The target was an amino acid kinase family protein from Gammaproteobacteria.

Target sequence: MLIVKLGGSLYRTAELKSWLALLAEYAQHESVVIVPGGGPFADMVREAQALHDFDDQHAHHMALLAMAQYGLILHALQPSAITINTPAQAPTSGQLAIWLPDDQLLQAEELMQNWDITSDSLALWFAQQHAQSKLALIKCVPVTTGEMNVLSENGVIDQGFRALFQQHPVETYLVHYQQLNNFPKSGVVLG

Starting minibinder sequence: MTKQERAQEAFRAVRRRSGGRLPFGFDDDDFVARLMELSDEDLDVARGLDAKDAFLFILAKRRQ

Backbone model:
């Protein structure tokens, strides 16, 4: 099973549709789950919190809903995909699925104890629920190294992701959004 | 310096001003990607802000 995080920065790119087509083709050989970023919907959550000054718990919940809204755009663009709400619903045979987070995720204690959780960290957490899964993170910034300290310093991965990865490593590729050829092996292996 | 390198330096400056934390629900590369959208002049402004104010500044610039 391949877990693929399609970040919110892809929202305005021409490559978004190319990625959905590529992943639908890849899914014929190995099950694929797309984890959406928050896209423009997460921007509204941040703006709303700055204006109304509500706590991080409410903001995190709204960010999960933002991922689901972006996921519905992805489904509209690739309607052959199935939609799922939980890791247990992930396909075991060659299908493309799009993860639409919902309130069930708020009951995951390991996620609720770390309010610095991001969509990369959620994609990793999803992958960790499945034996022998692989992870691909589609990045809008070039990546030249798999070294965790450098990636964290340069803002390619966050501290929550790094901590979660050290607890339960998953074979992970960092792939530039313009590098569609030879996916995912063309990417930088996280190490 | 490349635009990416300047944006990554600005990200580190914003992160330092924010006690090493960034706003929830984002990957750090999404923030770097948004810093790369700024003009060089606006990037210099953003690097002097904490994470909350830098995001609001970025959003205001998108609306122009």
């Amino acid at each position: 099973m391949l877990i693929v995080k399609l970040g919110g920065s892809l929202y305005r790119t021409a490559e978004l549709k190319s990625w959905l087509a590529l992943l639908a083709e890849y899914a014929q050989h190995e099950s694929v789950v797309i984890v959406p970023g928050g896209g423009p919907f997460a921007d509204m959550v941040r703006e709303a919190q700055a204006l109304h000054d509500f706590d991080d718990q409410h903001a995190h919940h709204m960010a999960l809903l933002a991922m689901a809204q972006y996921g519905l755009i992805l489904h509209a663009l690739q309607p052959s995909a199935i939609t799922i709400n939980t890791p247990a619903q992930a396909p075991t045979s060659g299908q493309l699925a799009i993860w639409l987070p919902d309130d069930q995720l708020l009951q995951a204690e390991e996620l609720m104890q770390n309010w610095d959780i991001t969509s990369d960290s959620l994609a990793l957490w999803f992958a960790q629920q499945h034996a022998q899964s692989k992870l691909a993170l589609i990045k809008c910034v070039p990546v030249t190294t798999g070294e965790m300290n450098v990636l964290s310093e340069n803002g390619v991965i966050d501290q929550g992701f790094r901590a979660l990865f050290q607890q339960h490593p998953v074979e992970t590729y960092l792939v530039h959004y313009q590098q569609l050829n030879n996916f995912p092996k063309s990417g930088v292996v996280l190490g | 310096m490349t635009k990416q390198e300047r944006a990554q330096e600005a990200f580190r400056a914003v992160r330092r001003r924010s006690g090493g934390r960034l706003p929830f629900g984002f990957d750090d590369d999404d923030f770097v990607a948004r810093l790369m959208e700024l003009s060089d002049e606006d990037l210099d402004v953003a690097r002097g802000l904490d994470a909350k104010d830098a995001f609001l500044f970025i959003l205001a610039k998108r609306r122009q």

All structures and effects on binding described here were computed, and none was measured.

## Candidate 1

With Arg15Lys/Asp29Tyr/Lys52Arg/Leu56Ser introduced into the starting binder, the modelled interface deteriorated. Arg15 had hydrogen-bonded to the backbone of target Ser152 and Glu153, whereas lysine only grazed Ser152. Tyr29 packed against target Cys140 and Val141 but gave up the aspartate's salt bridge to Lys139. Arg52 found a salt bridge to target Asp53, while Ser56 lost the leucine's packing on Glu47 and Ala50. The losses apparently outweighed the gains, and the starting design remained the incumbent, the best design so far.

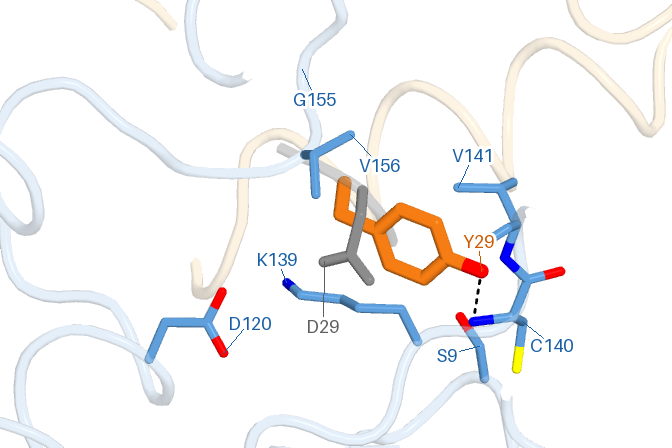
Asp29Tyr near target Lys139, Cys140 and Val141, with the old side chain gray, the new one orange and target residues blue. Each close-up shows one of several predicted models, with close polar atoms joined by dashes; a bond that most other predictions lack is treated as absent in the text.

## Candidate 2

Phe11Leu/Arg15Ile, both in the binder's first helix, lowered predicted affinity. Phe11 had rested on target Asn154 and Gly155, but the smaller leucine scarcely reached Gly155. Isoleucine, lacking side-chain donors, could not replace the hydrogen bonds of Arg15. Either loss could have loosened this helix, and neither mutation was kept.

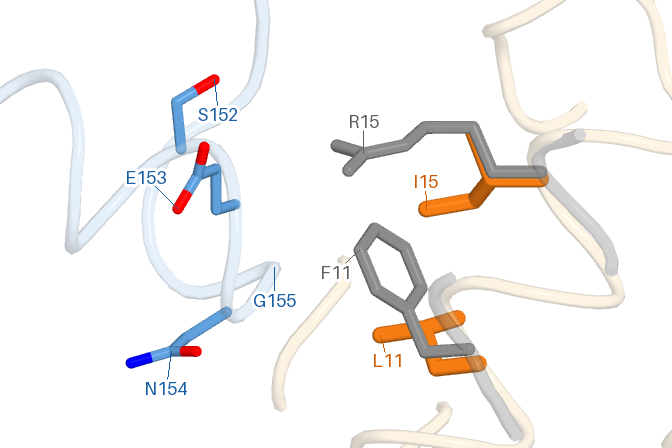
Phe11Leu/Arg15Ile beside target Ser152, Glu153, Asn154 and Gly155.

## Candidate 3

Arg21Ala/Pro23Ala/Gly25Lys/Arg34Lys left the modelled interaction essentially unchanged. The binder's loop lost the salt bridge from Arg21 to target Asp116 and the packing of Pro23 on Arg46. However, Lys25 took over the pairing with Asp116, and Lys34 preserved a salt bridge to target Asp43. This suggested that the charge facing Asp116 could come from another loop position. The incumbent was retained.

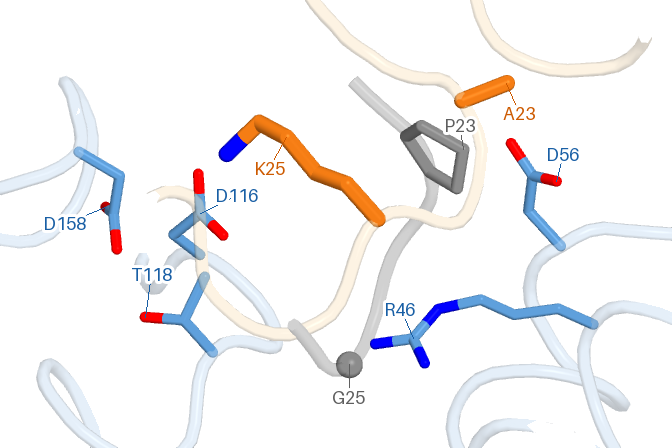
Gly25Lys and Pro23Ala near target Arg46, Asp56 and Asp116, with the old binder laid onto the new pose.

## Candidate 4

The modelled interaction became weaker with Arg12Glu/Asp28Glu, which was discarded. Arg12 had packed on target Glu153 and hydrogen-bonded to Asn154. Glutamate did neither, and its charge may have been unwelcome near Glu153. The longer Glu28 shifted from target Gly155 and Asp158 to Val141 and Val156, while binder Gln8 and Phe11 lost their packing on Asn154.

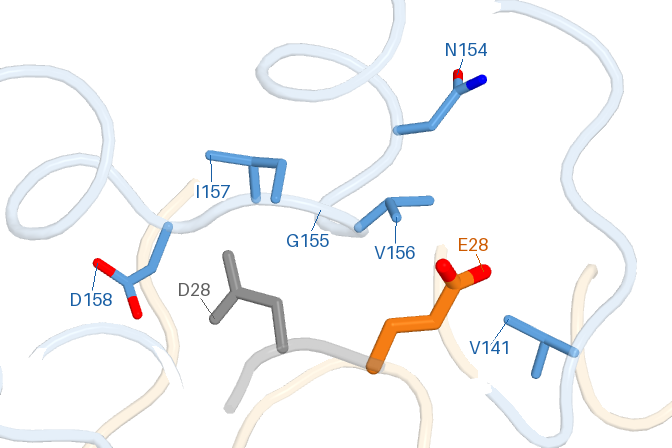
Asp28Glu among target Val141, Gly155, Val156 and Asp158.

## Candidate 5

Ala33Leu/Leu56Glu made no appreciable difference to predicted affinity. Leu33 packed on target Cys140 and Val141, a surface the alanine had hardly reached, while Glu56 kept contact with target Ala50 but not Glu47. A hydrophobic gain may have offset a loss, or both changes may have mattered little. Neither was carried forward.

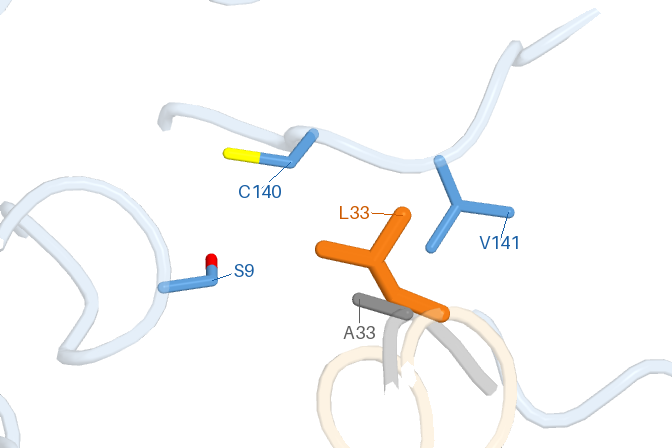
Ala33Leu beside target Ser9, Cys140 and Val141.

## Candidate 6

With Gln4Glu/Arg62Asn, the modelled interface improved. Glu4 still packed on target Pro142 but lacked the glutamine's hydrogen bond to its backbone, and Asn62 gave up the arginine's salt bridge to target Asp43. Elsewhere, binder Met36 gained packing on Val141 and Pro142. That may have helped, but the contacts at the mutated positions did not explain the result. This candidate became the incumbent.

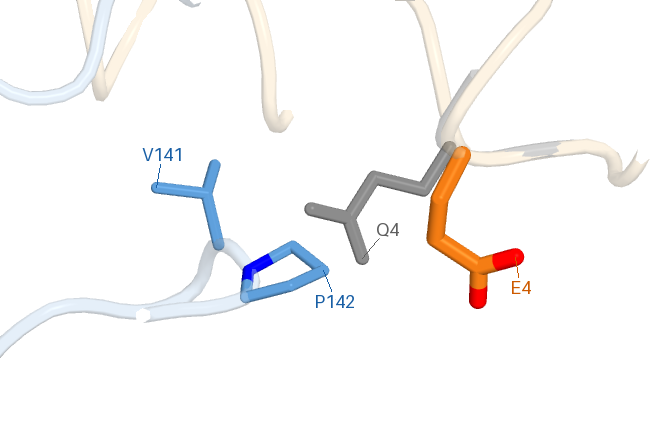
Gln4Glu next to target Val141 and Pro142.

## Candidate 7

Predicted affinity was much lower for Phe11Leu/Phe26Tyr, and the pair was rejected. Leu11 retained target Gly155 but lost Asn154, and binder Met36 lost its recently gained packing. Tyr26 lay against target Arg46 as phenylalanine had, so the contacts revealed no obvious cost of its hydroxyl. Phe11Leu had now appeared in two weaker candidates, hinting that the aromatic ring mattered, although it had not been tested alone.

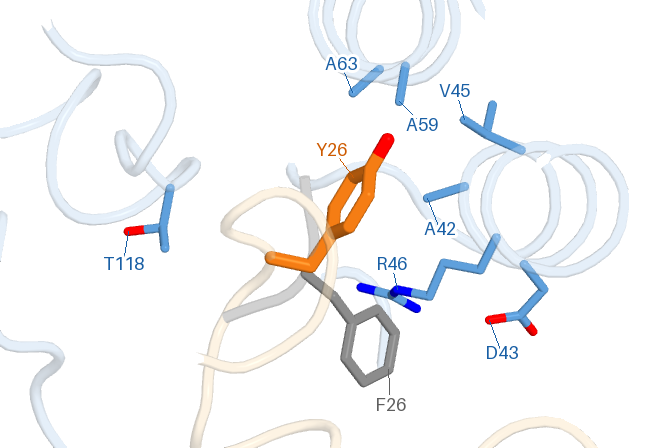
Phe26Tyr near target Asp43, Arg46 and Ala63.

## Candidate 8

Phe24Ile/Ala33Arg/Met36Tyr/Leu56Gln weakened the modelled interaction. Ile24 occupied the phenylalanine's site on target Ala59 and His60, and Tyr36 covered Val141 and Pro142 as methionine had. Arg33 added packing on target Ser9 and Cys140, while Gln56 exchanged packing on Glu47 for a hydrogen bond to the Arg46 backbone. Binder Asp30 lost its bond to the Ser9 backbone, possibly through crowding by Arg33. No single cause stood out, and the incumbent stayed.

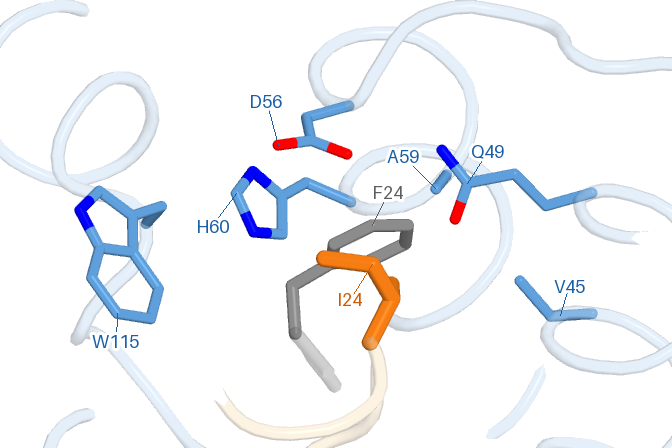
Phe24Ile against target Asp56, Ala59 and His60.

## Candidate 9

Asp28Lys/Asp29Arg caused the modelled interface to deteriorate severely, to the point that the binder could not be placed reliably. Asp28 had packed on target Gly155 and Asp158, and Asp29 had formed a salt bridge with Lys139. Reversing the charges at the start of the binder's second helix plausibly replaced that attraction with repulsion, and also added bulk. Both aspartates were retained.

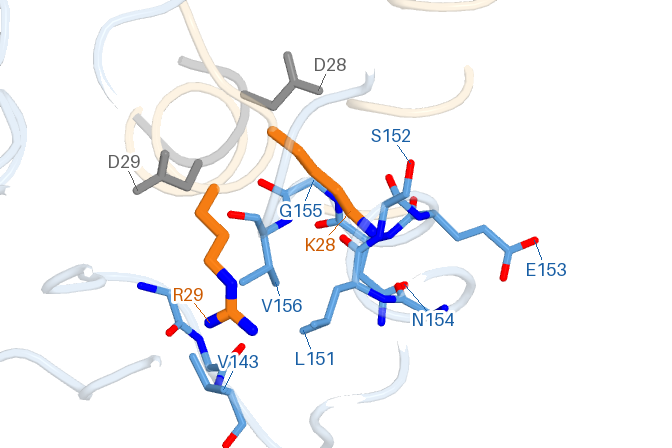
Asp29Arg and Asp28Lys near target Val141, Gly155 and Val156, with the variant laid onto the earlier design's pose.

## Candidate 10

For Phe11Ile/Asp30Ser, predicted affinity fell sharply. Ile11 made only marginal contact with target Asn154, and the shorter Ser30 lost the aspartate's hydrogen bonds to the side chain and backbone of target Ser9. Binder Asp27 also lost its bonds to the backbone of Ser119 and Asp120, suggesting that the disturbance had spread through the polar network. The candidate was dropped.

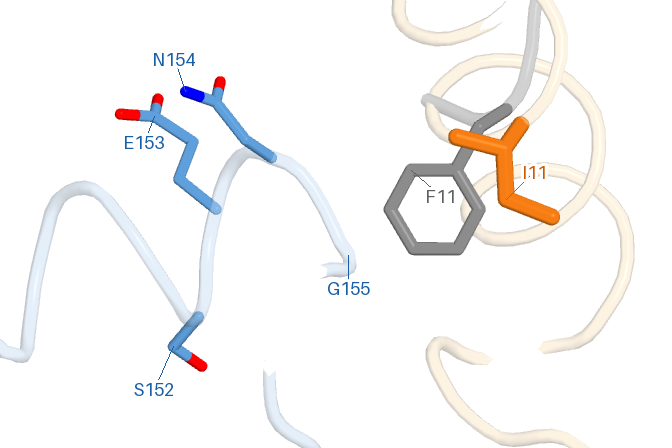
Phe11Ile beside target Asn154 and Gly155.

## Candidate 11

The modelled interface deteriorated under Leu56Gln/Leu59Pro, and the incumbent stood. These leucines of the binder's fourth helix had lain along target Asp43, Glu47 and Ala50. Gln56 only brushed that surface, and Pro59 made no lasting contact. Proline lacks a backbone amide hydrogen and may also have distorted the helix, consistent with binder Lys52 losing its packing on Ala50.

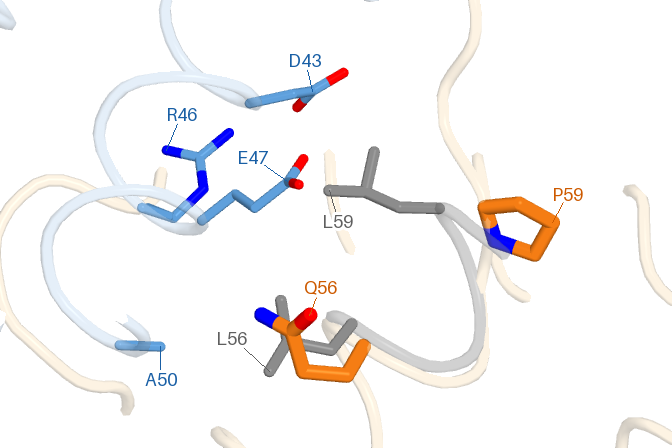
Leu56Gln/Leu59Pro facing target Asp43, Glu47 and Ala50.

## Candidate 12

Phe26Tyr/Asp27Lys made the modelled interaction far weaker and left the binding position uncertain. Binder Asp27 had paired with target Lys5 and hydrogen-bonded to Thr118, Ser119 and the Asp120 backbone. Despite nearby acidic residues, this site seemed to suit a compact carboxylate, whose hydrogen-bond acceptors lysine cannot supply. Tyr26 had already accompanied a large decline, however, and may have shared responsibility. Neither mutation was adopted.

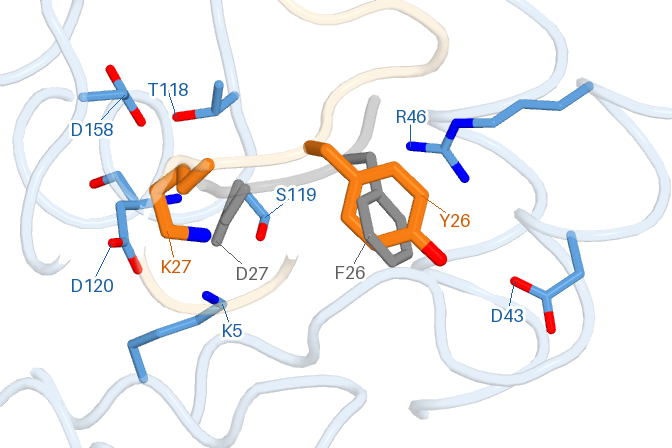
Asp27Lys and Phe26Tyr near target Lys5, Arg46, Ser119 and Asp120, with the variant laid onto the earlier design's pose.

## Candidate 13

Asp28Ile/Arg63Trp gave lower predicted affinity and was set aside. Ile28 kept the packing on target Gly155 and Asp158, although neighbouring binder Asp27 and Asp29 each lost some of theirs. Trp63 abandoned the arginine's salt bridge to target Glu47 without finding another partner. Losing that charge pair was a plausible cause, as was the branched bulk at position 28.

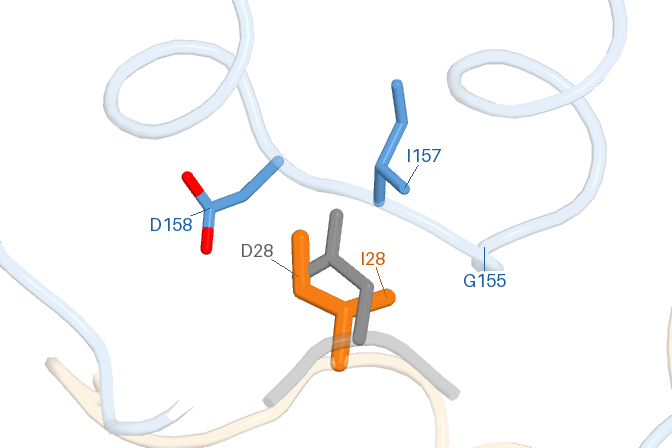
Asp28Ile beside target Gly155, Ile157 and Asp158.

## Candidate 14

Gln8Leu/Lys52Ser weakened the modelled interaction, leaving the incumbent in place. Leu8 packed on target Asn154 much as glutamine had, whereas Ser52 seemed too short to replace the lysine's packing on target Ala50. Binder Asp27, Asp29 and Val32 also lost contacts, so the decline may have reflected small losses spread across the interface.

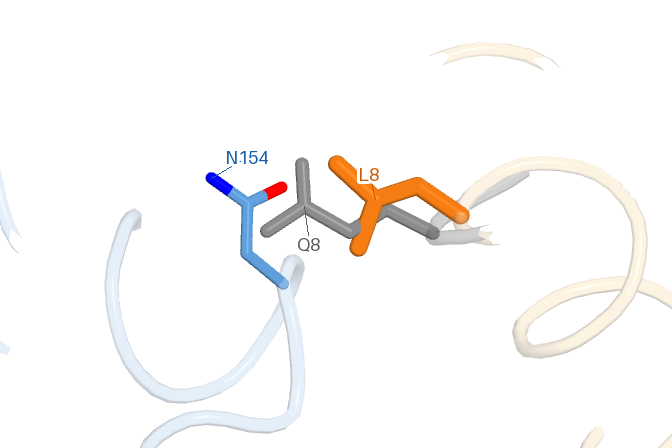
Gln8Leu against target Asn154.

## Candidate 15

Glu4Arg/Arg12Met/Phe55Leu/Leu59Val produced a large drop in predicted affinity. Arg4 still packed on target Pro142, and Met12 on Glu153, but the hydrogen bond from position 12 to Asn154 disappeared. In the binder's fourth helix, the smaller Leu55 and Val59 both lost target Asp43, and Val59 hardly reached Glu47. Thinner packing and the missing bond probably both contributed, and the set was rejected.

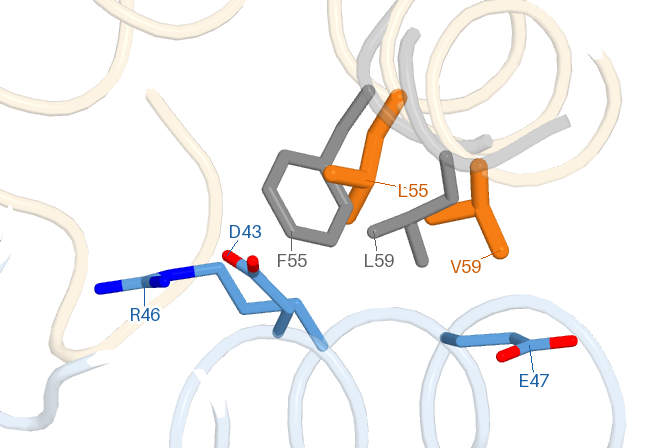
Phe55Leu/Leu59Val opposite target Asp43, Arg46 and Glu47.

## Candidate 16

Predicted affinity was higher with Phe26Met/Arg34Lys, which became the new incumbent. Met26 preserved the packing on target Arg46, and Lys34 the salt bridge to Asp43. Binder Gln8 and Arg12 gained hydrogen bonds to the backbone of target Asn154 and Glu153, respectively, while Met36 lost its packing. Flexible methionine may have fitted better than an aromatic ring, but the contacts offered no clear explanation, and its effect could not be separated from that of Lys34.

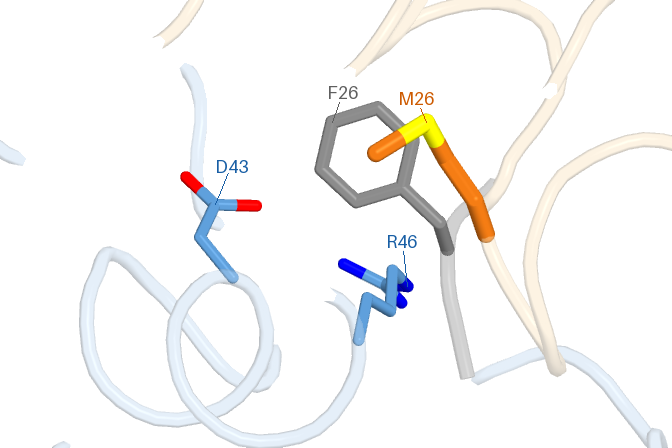
Phe26Met near target Asp43 and Arg46.

## Candidate 17

The modelled interaction grew stronger with Arg21Lys/Phe24His/Asp28Ser/Lys34Gln, and all four mutations were carried forward. Lys21 maintained the salt bridge to target Asp116, and Gln34 replaced the salt bridge to Asp43 with a hydrogen bond. His24 kept much of the phenylalanine's packing while adding hydrogen bonds to the backbone of target His60 and Trp115.

Ser28 bonded to the backbone of target Gly155 and Ile157 and removed a negative charge beside Asp158. Binder Gly25 also gained a backbone hydrogen bond to Asp116. Polar groups matched to the target's backbone probably accounted for the gain, though no mutation could be credited individually.

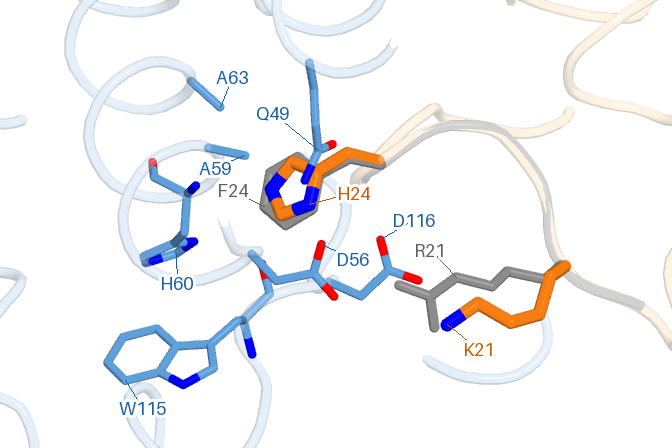
Phe24His and Arg21Lys near target His60, Trp115 and Asp116.

## Candidate 18

With Gly25Met/Met26Glu, the modelled interface deteriorated greatly. Met25 packed on target Arg46 but lost the glycine's backbone bond to Asp116. Glu26 left Arg46 for target Ala42 and Ala63, a nonpolar setting likely to disfavor a charge, and its backbone bonded to Ser119. Binder Pro23, His24 and Asp27 each lost contacts while Asp27 acquired others, suggesting a rearranged loop. Since lysine had been tolerated at position 25 in candidate 3, loss of glycine alone seemed an insufficient explanation. The incumbent was kept.

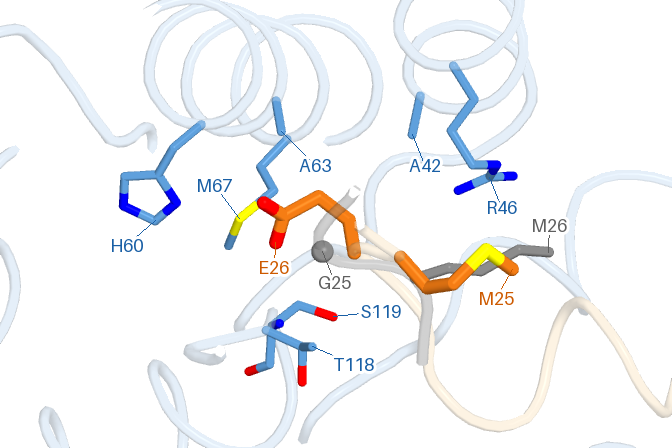
Met26Glu and Gly25Met among target Ala42, Arg46, Ala63 and Ser119.

## The resulting design

Candidate 17 was the best design overall, with a confidently modelled interface and much higher predicted affinity than the start. Its net mutations were Gln4Glu/Arg21Lys/Phe24His/Phe26Met/Asp28Ser/Arg34Gln/Arg62Asn.

Final sequence: MTKEERAQEAFRAVRRRSGGKLPHGMDSDDFVAQLMELSDEDLDVARGLDAKDAFLFILAKNRQ

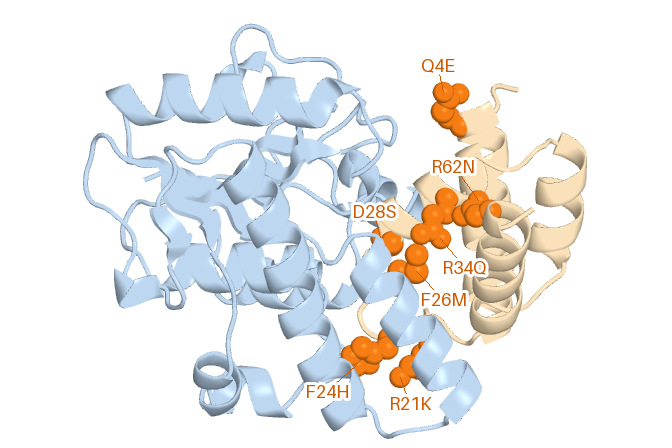
The whole final complex, with the target pale blue, the binder pale orange and side chains that differ from the start shown as orange spheres.

Because mutations were always tested in groups, the preferences at individual positions remained inferences. The predictions favored a central cluster of binder carboxylates: Asp27 facing target Lys5 and Ser119, Asp29 facing Lys139, and Asp30 bonding to Ser9. Among them, a small hydrogen-bonding serine at position 28 suited the target backbone at Gly155 and Ile157. In the preceding loop, they favored a positive charge near target Asp116, a polar ring at position 24 beside His60 and Trp115, and methionine at position 26 against Arg46.

On the flanks, the predictions favored binder Phe11, Arg12 and Arg15 along target Ser152 to Gly155. They also favored full-sized side chains at Lys52, Phe55, Leu56 and Leu59 along the target helix from Asp43 to Ala50, with Arg63 paired to Glu47. Salt bridges to Asp43 appeared dispensable. The changes to avoid, judging from the candidates with weaker predicted binding, were charge reversal in the central cluster, larger residues at position 28, tyrosine or glutamate at position 26, aliphatic replacements for Phe11, and shortened side chains or proline on the contacting face of the binder's fourth helix.